Researcher: The antibody Fv covers a stretch of strands, with nearby loops, on YjcQ protein from Coriobacteriia. The target sequence is: MANDDMHVIMYKILAYLYDCMKKGEEPQNSMISYDSDLLGIPAAYWNQIMAQMVELGLVKGIAVRYYDNSPTVLISKPYVTLEGVQFMQENSMMSKALKFLKESKAALPFI

The starting heavy and light chains, each numbered sequentially, are: VH: QVQLEQSGAEVKKPGSSVKVSCKASGPTSDDSILSWVRQAPGQGLEWMGRINENSGNPNYAQKFQGRVTFTADKSTATSYMELRSLKSEDTAVYYCARDPTGNFLPPFGVWGLGTTVTVSS VL: DIVMTQSPLSLPVIPGEPASISCRSSQSLYRNGVDIFLDWYLQKPGQSPQLLIYLTDNRASGVPDRFSGSGSGTDFTLTISRVEAEDVGVYYCLQDLQSPGVTFGGGTKLEIK

Backbone model:
């Protein structure tokens, strides 16, 4: 896996939102921005990832608009759903993403 | 932040055409959607349509379908709105507006200063 | 097309007093059960419109916290908790729920008594 692998990016977003939920804290939208220190990916790629997470019902509080079948994402008050938590904990690719992050020694306090 | 610079005021005769330019400067998003909005004197805002500046694909409001053409030139970061068969009711300020990033700001987050088009007989 | 109806058309206020502007859509602006594609803009005299509120209740960057948005379904409200002289201008609601159309409300002119 690479740092910009879709599943690695998805795991980072879900884990951050879940950590905020467990602490009763509002997420900082800048933490899950395409240009954040956490993610650091192109905006178009980020829009595709976020749109798919919304379509799969893994997150809410995120609006998706389509222009020429290309998604544009607006973050309102984001949160992870029960489906998102289950996906993060039970999906085989999420397990691989977590393993990759732990082996890369990423300094992520919420993982 | 991106800034939108529009071309200068125009005075036109009925039946003619006008072409308004909108040039982006500063940081831009990979996903650039540009809208054109007009405002007749003393009136509200009226959406004319949008263009995906990356694909060049326009989407026109029904009222303007067949009379307006949107184009984009990525090499100069400049987009154009051409309105044909002008009538006196087309007298308005014409704005371009875009979402500068496509990830945190809604459409119409950044507006040009407007271009006054006067159609007089 | 989705019709956006604003009220009042004109809103004279005393500085320091609250103000409330209503916007009604001809159909629901909900998408996916949580997304409400309703935005608010202010056009100050002689200026281009500027974004105040997006997705019903999210303040844009740099917008004072005296501005707030609320609503659900077809009924939306912009509230200014204490009007200041700099708040004068025309307020517009906007929907962008469906391609191809964006529609604006007719505007509400806020002015000082």
């Amino acid at each position: 896996m690479a740092n910009d692998d879709m599943h690695v990016i998805m795991y980072k977003i879900l884990a951050y939102l879940y950590d905020c939920m467990k602490k009763g804290e509002e997420p900082q939208n800048s933490m899950i921005s395409y240009d954040s220190d956490l993610l650091g990916i192109p905006a178009a790629y980020w829009n595709q990832i976020m749109a798919q997470m919304v379509e799969l019902g893994l997150v809410k509080g995120i609006a998706v608009r389509y222009y020429d079948n290309s998604p544009t994402v607006l973050i309102s008050k984001p949160y992870v759903t029960l489906e998102g938590v289950q996906f993060m904990q039970e999906n085989s690719m999420m397990s691989k993403a977590l393993k990759f992050l732990k082996e890369s020694k990423a300094a992520l306090p919420f993982i | 932040q991106v800034q939108l610079e529009q071309s200068g005021a125009e005075v036109k005769k009925p039946g003619s055409s006008v072409k308004v330019s909108c040039k982006a400067s500063g940081p831009t998003s990979d996903d650039s959607i540009l809208s054109w909005v007009r405002q007749a004197p003393g009136q509200g805002l009226e959406w004319m349509g949008r263009i995906n500046e990356n694909s060049g694909n326009p989407n026109y409001a029904q009222k303007f379908q067949g009379r307006v053409t949107f184009t984009a030139d990525k090499s100069t970061a400049t987009s154009y709105m051409e309105l044909r068969s002008l009538k006196s009711e087309d007298t308005a300020v014409y704005y371009c507006a875009r979402d500068p990033t496509g990830n945190f700001l809604p459409p119409f987050g950044v507006w040009g200063l407007g271009t006054t088009v006067t159609v007089s007989s | 097309d989705i019709v956006m109806t604003q009220s009042p058309l004109s809103l004279p206020v005393i500085p320091g007093e609250p103000a409330s502007i209503s916007c009604r859509s001809s159909q629901s602006l909900y998408r996916n059960g949580v997304d409400i594609f309703l935005d608010w803009y202010l056009q100050k005299p002689g200026q281009s419109p500027q974004l105040l509120i997006y997705l019903t209740d999210n303040r844009a960057s740099g917008v004072p916290d005296r501005f707030s948005g609320s609503g659900s379904g077809t009924d939306f409200t912009l509230t200014i908790s204490r009007v200041e002289a700099e708040d004068v201008g025309v307020y517009y609601c906007l929907q962008d729920l469906q391609s191809p159309g964006v529609t604006f409300g007719g505007g509400t002119k806020l002015e000082i008594k």

Modeller: All structures and outcomes here are computed, not measured. Heavy CDR-H2 meets target Tyr67 and Asp68, while CDR-H3 reaches Ser33 and Leu74. The light chain covers target Ala63, Arg65, Ser76 and Lys77.

Researcher: The first step combines heavy S55H, D99Y and N103Y. Ser55 hydrogen-bonds to target Asp68, Asp99 has no stable contact, and Asn103 bonds to target Ser33 and rests against Trp46. What happens?

Modeller: A large loss is predicted, with no reliable placement of the antibody. Histidine may be too bulky beside Asp68, but the substitutions cannot be separated.

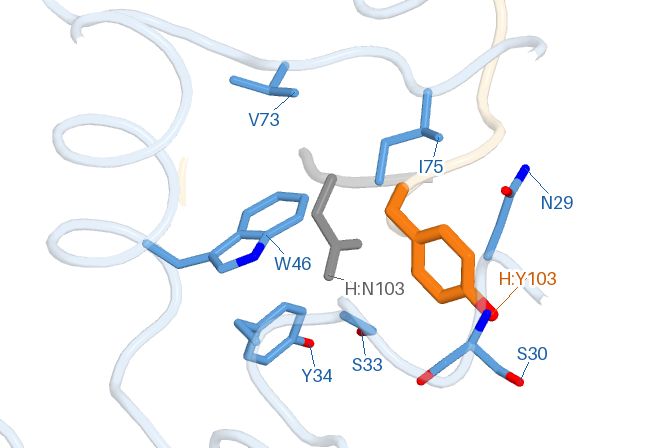
Heavy N103Y near target Ser33, Tyr34 and Trp46, with the old side chain gray, the new orange and the target blue. Throughout, dashed lines are the polar contacts of just the one model drawn; some don't hold up in repeat predictions, and the text doesn't count them.

Researcher: And heavy N103Y with heavy P107D and light R31Y? Pro107 lies against target Arg65, and Arg31 grazes target Val64.

Modeller: That is predicted to be beneficial and becomes the working design. Light Tyr31 settles against Arg65, which heavy Arg50 now approaches too. Heavy Tyr103 only brushes Ser33, and Asp107 has no stable partner. Trading a positive charge for an aromatic ring plausibly suits Arg65, though the credit is shared.

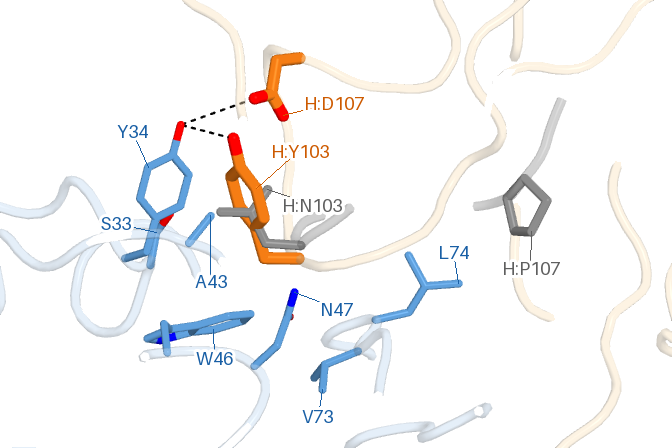
Heavy N103Y and P107D, with target Ser33, Trp46 and Leu74.

Researcher: What about heavy S29T and F108W with light Y54K? Ser29 skims target Ala43, Phe108 has no lasting contact, and framework Tyr54 hydrogen-bonds to the backbone of target Ile75.

Modeller: They are expected to reduce affinity. Lys54 leans on target Leu74 without that bond, Thr29 and Trp108 find no partner, and heavy Asp31 leaves target Ala44. The missing backbone bond is one possible cause.

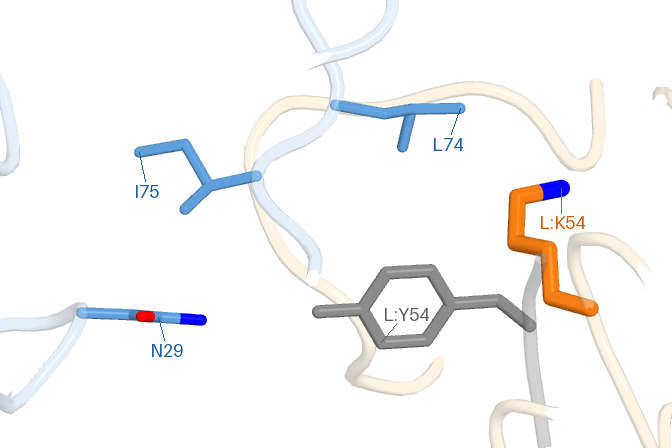
Light Y54K beside target Leu74 and Ile75.

Researcher: Next come heavy Y103K and light F37P and N58V. Tyr103 brushes target Ser33, Phe37 covers Ala63, Arg65 and Leu74, and Asn58 hydrogen-bonds to Ser76 and Lys77.

Modeller: The set is predicted to be strongly deleterious, and no dependable complex emerges. Proline lacks the broad ring and valine cannot make those side-chain bonds, so either might contribute.

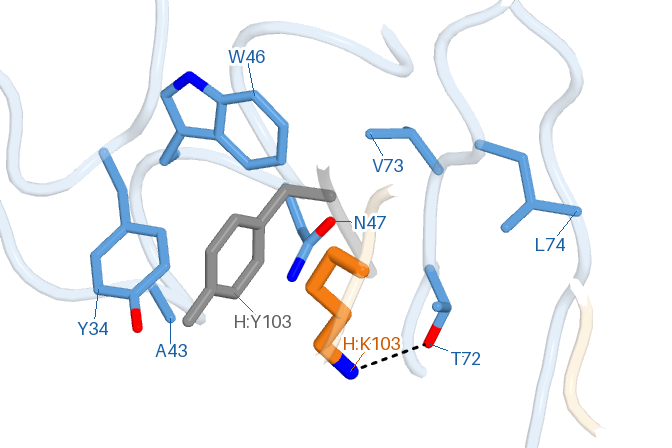
Heavy Y103K, with target Tyr34, Trp46 and Val73.

Researcher: How does light D96H fare alone? Asp96 holds target Arg65 through a salt bridge and a backbone hydrogen bond.

Modeller: It gives a predicted loss. His96 still hydrogen-bonds to Arg65, but the salt bridge goes, as does the packing of light Tyr31 there. Arg65 seems to prefer a negatively charged partner.

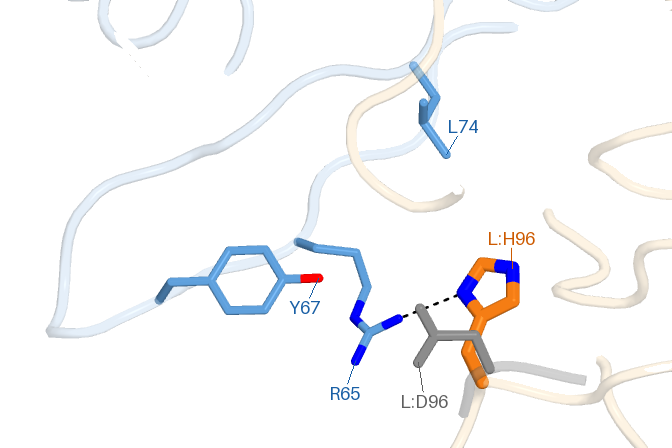
Light D96H with target Arg65, Tyr67 and Leu74.

Researcher: And light S99Y, where the CDR-L3 serine has no consistent target contact?

Modeller: It is expected to enhance affinity and joins the working design. Tyr99 has no consistent contact either, and heavy Asp31 loses touch with target Ala44, so the contacts do not explain the gain.

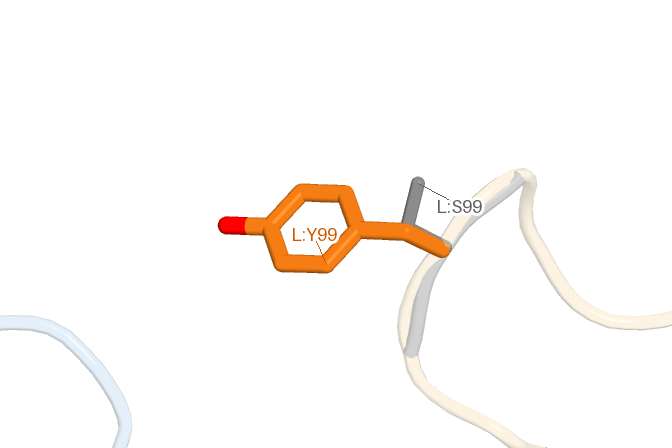
Light S99Y, with no target residue close enough to draw.

Researcher: Suppose heavy D99E accompanies light D57S and D96H. Heavy Asp99 has no target partner, while Asp57 and Asp96 form salt bridges with target Lys77 and Arg65, respectively.

Modeller: The predicted loss is large. Both bridges vanish, although His96 keeps hydrogen bonds to Arg65 and light Tyr99 reaches target Tyr67. Heavy Asn52, Ser55 and Asn57 also release target Asp68, suggesting that the disturbance spreads across the interface.

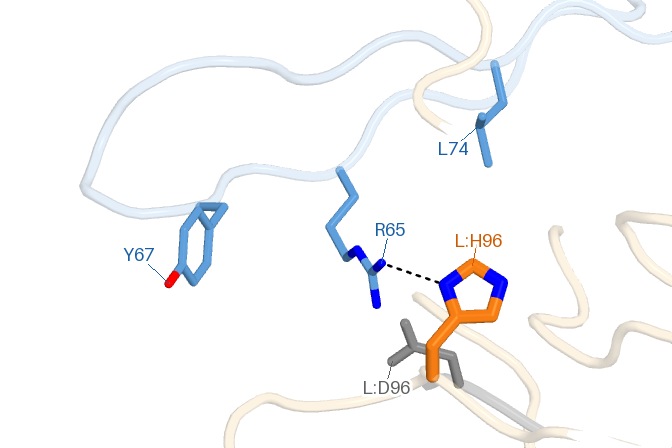
Light D96H near target Arg65 and Tyr67.

Researcher: What does heavy P100M do? This CDR-H3 proline makes no regular target contact.

Modeller: It is predicted to be neutral, and the working design keeps proline. Methionine does not engage the target either, which probably explains the tolerance.

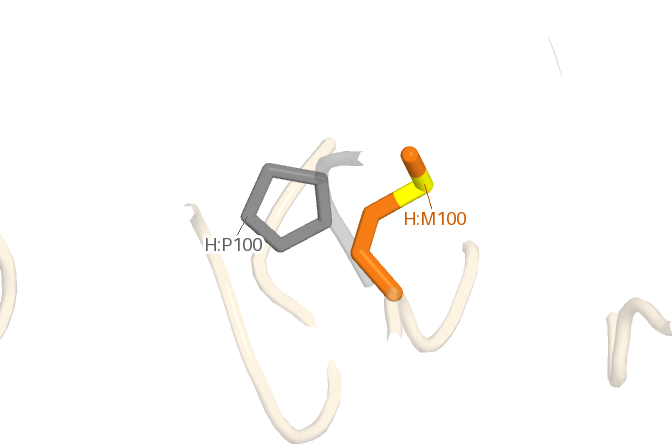
Heavy P100M, with no target residue within drawing range.

Researcher: Then take heavy D99E and P100M with light D96H. Of the old residues, only Asp96 holds the target, at Arg65.

Modeller: The combination is predicted to be deleterious. The antibody shifts, and His96 hydrogen-bonds to Arg65 without a salt bridge. Light Leu55 and Pro100 gain contacts with target Ser76 and Tyr67, but heavy Arg50 loses its bond to Tyr67, and light Gln98 leaves Tyr66 and Tyr67. The missing charge is again a likely contributor.

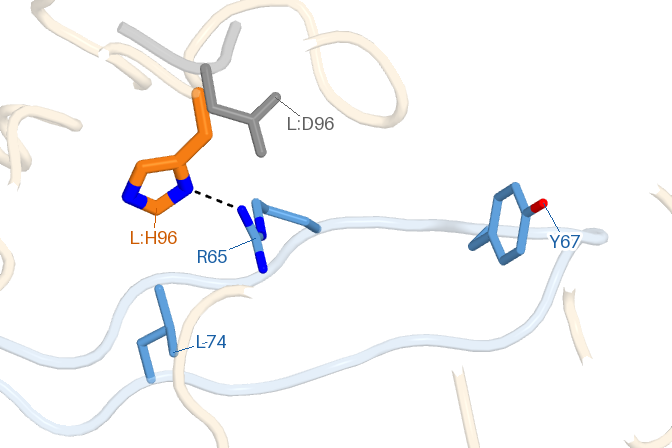
Light D96H alongside target Arg65, Tyr67 and Leu74.

Researcher: How about heavy D99E and G102D with light Y31R? Asp99 has no partner, the Gly102 backbone bonds to target Tyr34, and Tyr31 rests on target Arg65.

Modeller: Affinity is expected to fall sharply, and the complex has no trustworthy arrangement. Arginine could repel Arg65, and replacing glycine could strain CDR-H3, but neither effect is isolated.

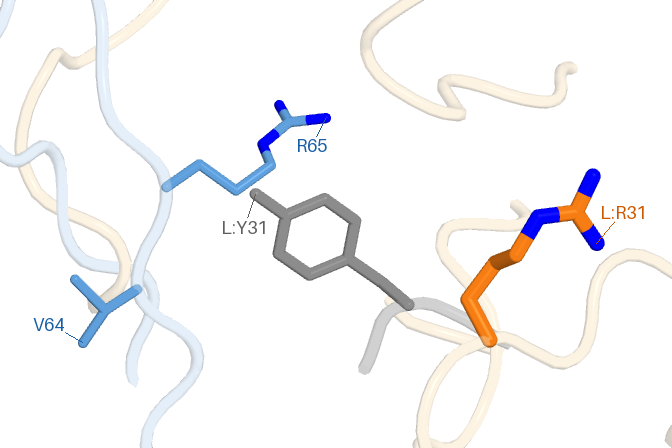
Light Y31R, laid onto the earlier design's pose, near target Val64 and Arg65.

Researcher: Another step joins heavy D31S with light D35S and D96T. Asp31 now lacks a stable contact, Asp35 lies against target Ala63, and Asp96 pairs with target Arg65.

Modeller: That brings a large predicted loss, with the antibody's position left uncertain. Threonine cannot form the salt bridge, which fits the histidine results, though the other substitutions may matter too.

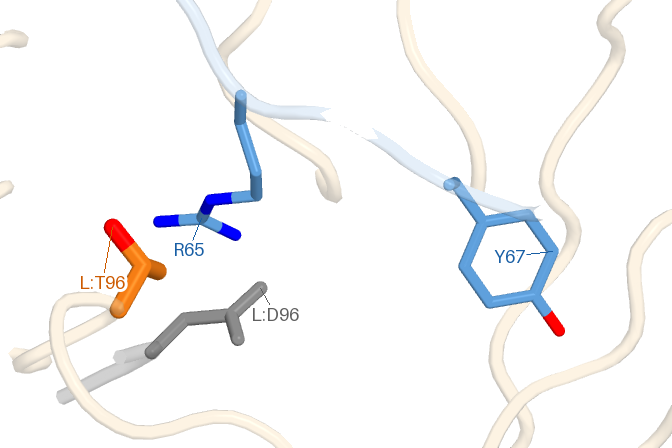
Light D96T beside target Arg65 and Tyr67.

Researcher: What of heavy S29I, S55Y and Y103K? Ser29 has no firm contact, Ser55 bonds to target Asp68, and Tyr103 sits against target Ser33.

Modeller: They are predicted to be strongly deleterious. Ile29 only grazes target Tyr34 and Ala43, Tyr55 skims Ser70, and Lys103 brushes Val73 and Leu74. Light Gln98 gains packing against target Tyr66, but heavy Asn52 and position 55 both lose Asp68. As with histidine, a ring at 55 may fit poorly where serine offered a compact hydroxyl.

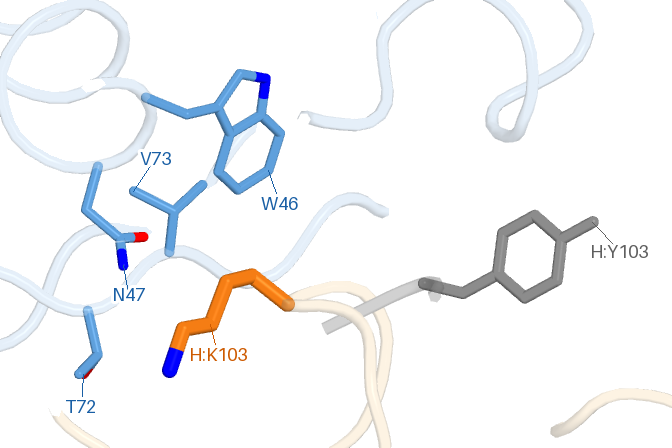
Heavy Y103K, with the old binder laid onto the new pose, near target Trp46, Thr72 and Val73.

Researcher: And light Y31R, Q98S and Y99D? Tyr31 rests on target Arg65, Gln98 bonds to the Tyr66 backbone and lies against Tyr67, and Tyr99 has no stable contact.

Modeller: A large loss is predicted. Arg31 has no partner, while Ser98 and Asp99 make only glancing contacts around target Tyr66. The antibody moves, with heavy Ser29, Thr101 and Gly102 gaining contacts at target Tyr34, Thr72 and Val73 as heavy Asn52 and Ser55 leave Asp68. Serine is probably too short to replace glutamine, though both earlier tyrosine substitutions are also removed.

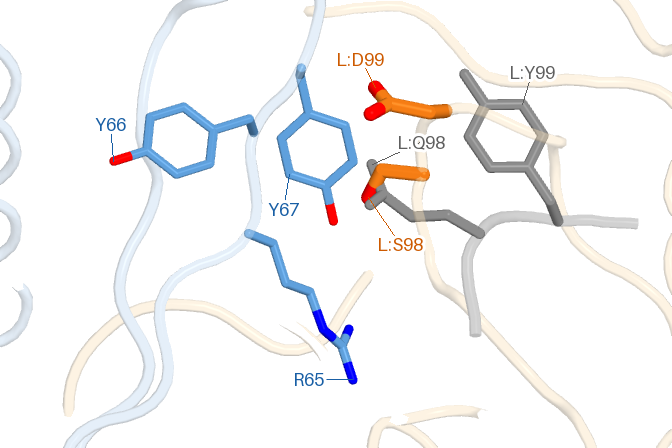
Light Q98S and Y99D near target Arg65, Tyr66 and Tyr67.

Researcher: What does light D96H do alone now that light Tyr99 is present? Asp96 still has its salt bridge and backbone bond to target Arg65.

Modeller: Here it is expected to reduce affinity greatly. His96 keeps only the backbone bond. Heavy Asn59 gains a bond to target Tyr67, but heavy Asn52 and Ser55 lose Asp68. This substitution alone can therefore disturb the heavy chain's hold, perhaps because the salt bridge helps position the whole antibody.

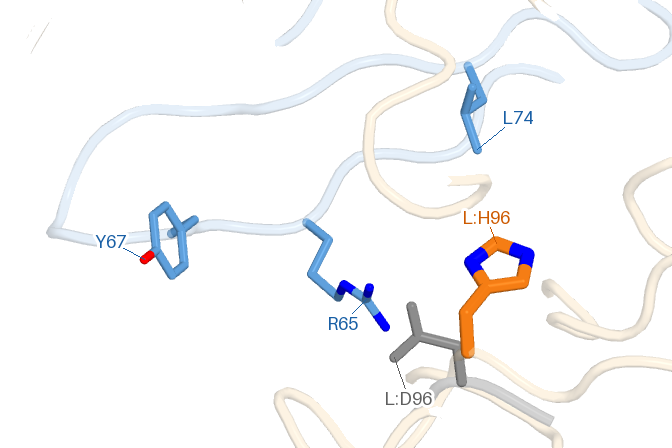
Light D96H shown with target Arg65, Tyr67 and Leu74.

Researcher: Consider heavy S55P and G102V with light L55I. Ser55 bonds to target Asp68, the Gly102 backbone bonds to target Tyr34, and Leu55 contacts target Ala63 and Leu74.

Modeller: The predicted loss is again large. Pro55 merely grazes Asp68, Val102 trades the Tyr34 bond for packing against target Thr72, and Ile55 keeps only Leu74. Proline cannot donate a hydrogen bond and valine restricts the loop, so several causes are plausible.

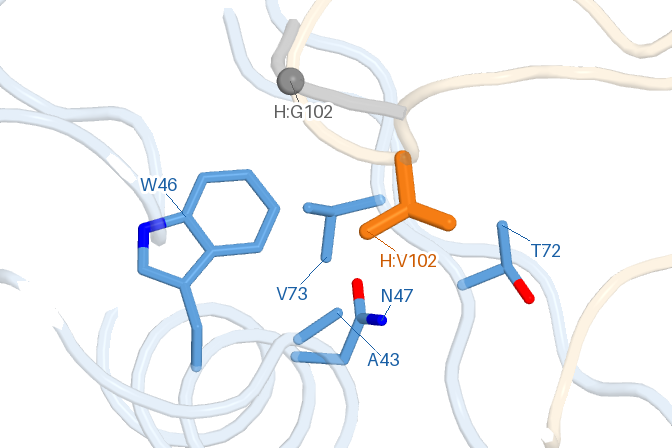
Heavy G102V, with the old binder laid onto the new pose, near target Trp46, Thr72 and Val73.

Researcher: Which design comes out best overall?

Modeller: The one carrying heavy N103Y and P107D with light R31Y and S99Y. It shows a large predicted gain over the start, with moderate confidence in its interface, where heavy Asp107 now hydrogen-bonds to target Tyr67. Its sequences are: VH: QVQLEQSGAEVKKPGSSVKVSCKASGPTSDDSILSWVRQAPGQGLEWMGRINENSGNPNYAQKFQGRVTFTADKSTATSYMELRSLKSEDTAVYYCARDPTGYFLPDFGVWGLGTTVTVSS VL: DIVMTQSPLSLPVIPGEPASISCRSSQSLYYNGVDIFLDWYLQKPGQSPQLLIYLTDNRASGVPDRFSGSGSGTDFTLTISRVEAEDVGVYYCLQDLQYPGVTFGGGTKLEIK

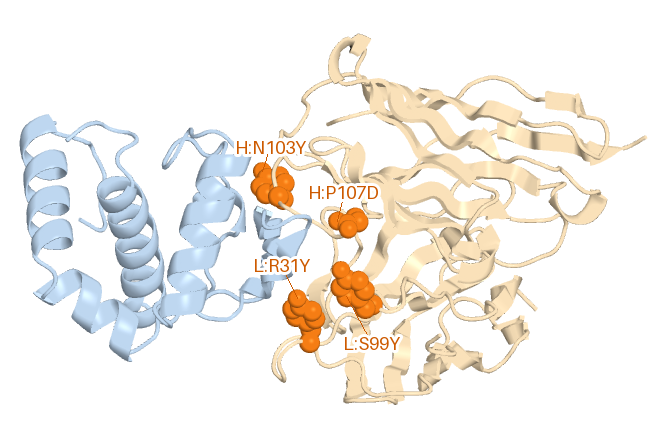
The final complex, with the target pale blue, the binder pale orange and side chains that differ from the start as orange spheres.

Researcher: What does this target want from a binder?

Modeller: The predictions most clearly favor aspartate at light 96 against target Arg65, and they favor tyrosine at light 99 for reasons the contacts leave open.

The other preferences rest on combined substitutions and modelled contacts. Target Arg65, Ala63 and Leu74 suit aromatic and hydrophobic cover from light Tyr31, Phe37 and Leu55. Target Asp68 suits small hydrogen-bond donors at heavy 52, 55 and 57, while Lys77 pairs with light Asp57 and Asn58. Light Tyr54 and Gln98 reach the target backbone, heavy Ile33 and Arg50 lie against target Tyr67, and heavy Gly102 and Tyr103 meet target Tyr34 and Ser33.

The predictions disfavor removing the light chain's salt bridges, and combinations that put arginine at light 31, rings or proline at heavy 55, a side chain at heavy 102 or lysine at heavy 103.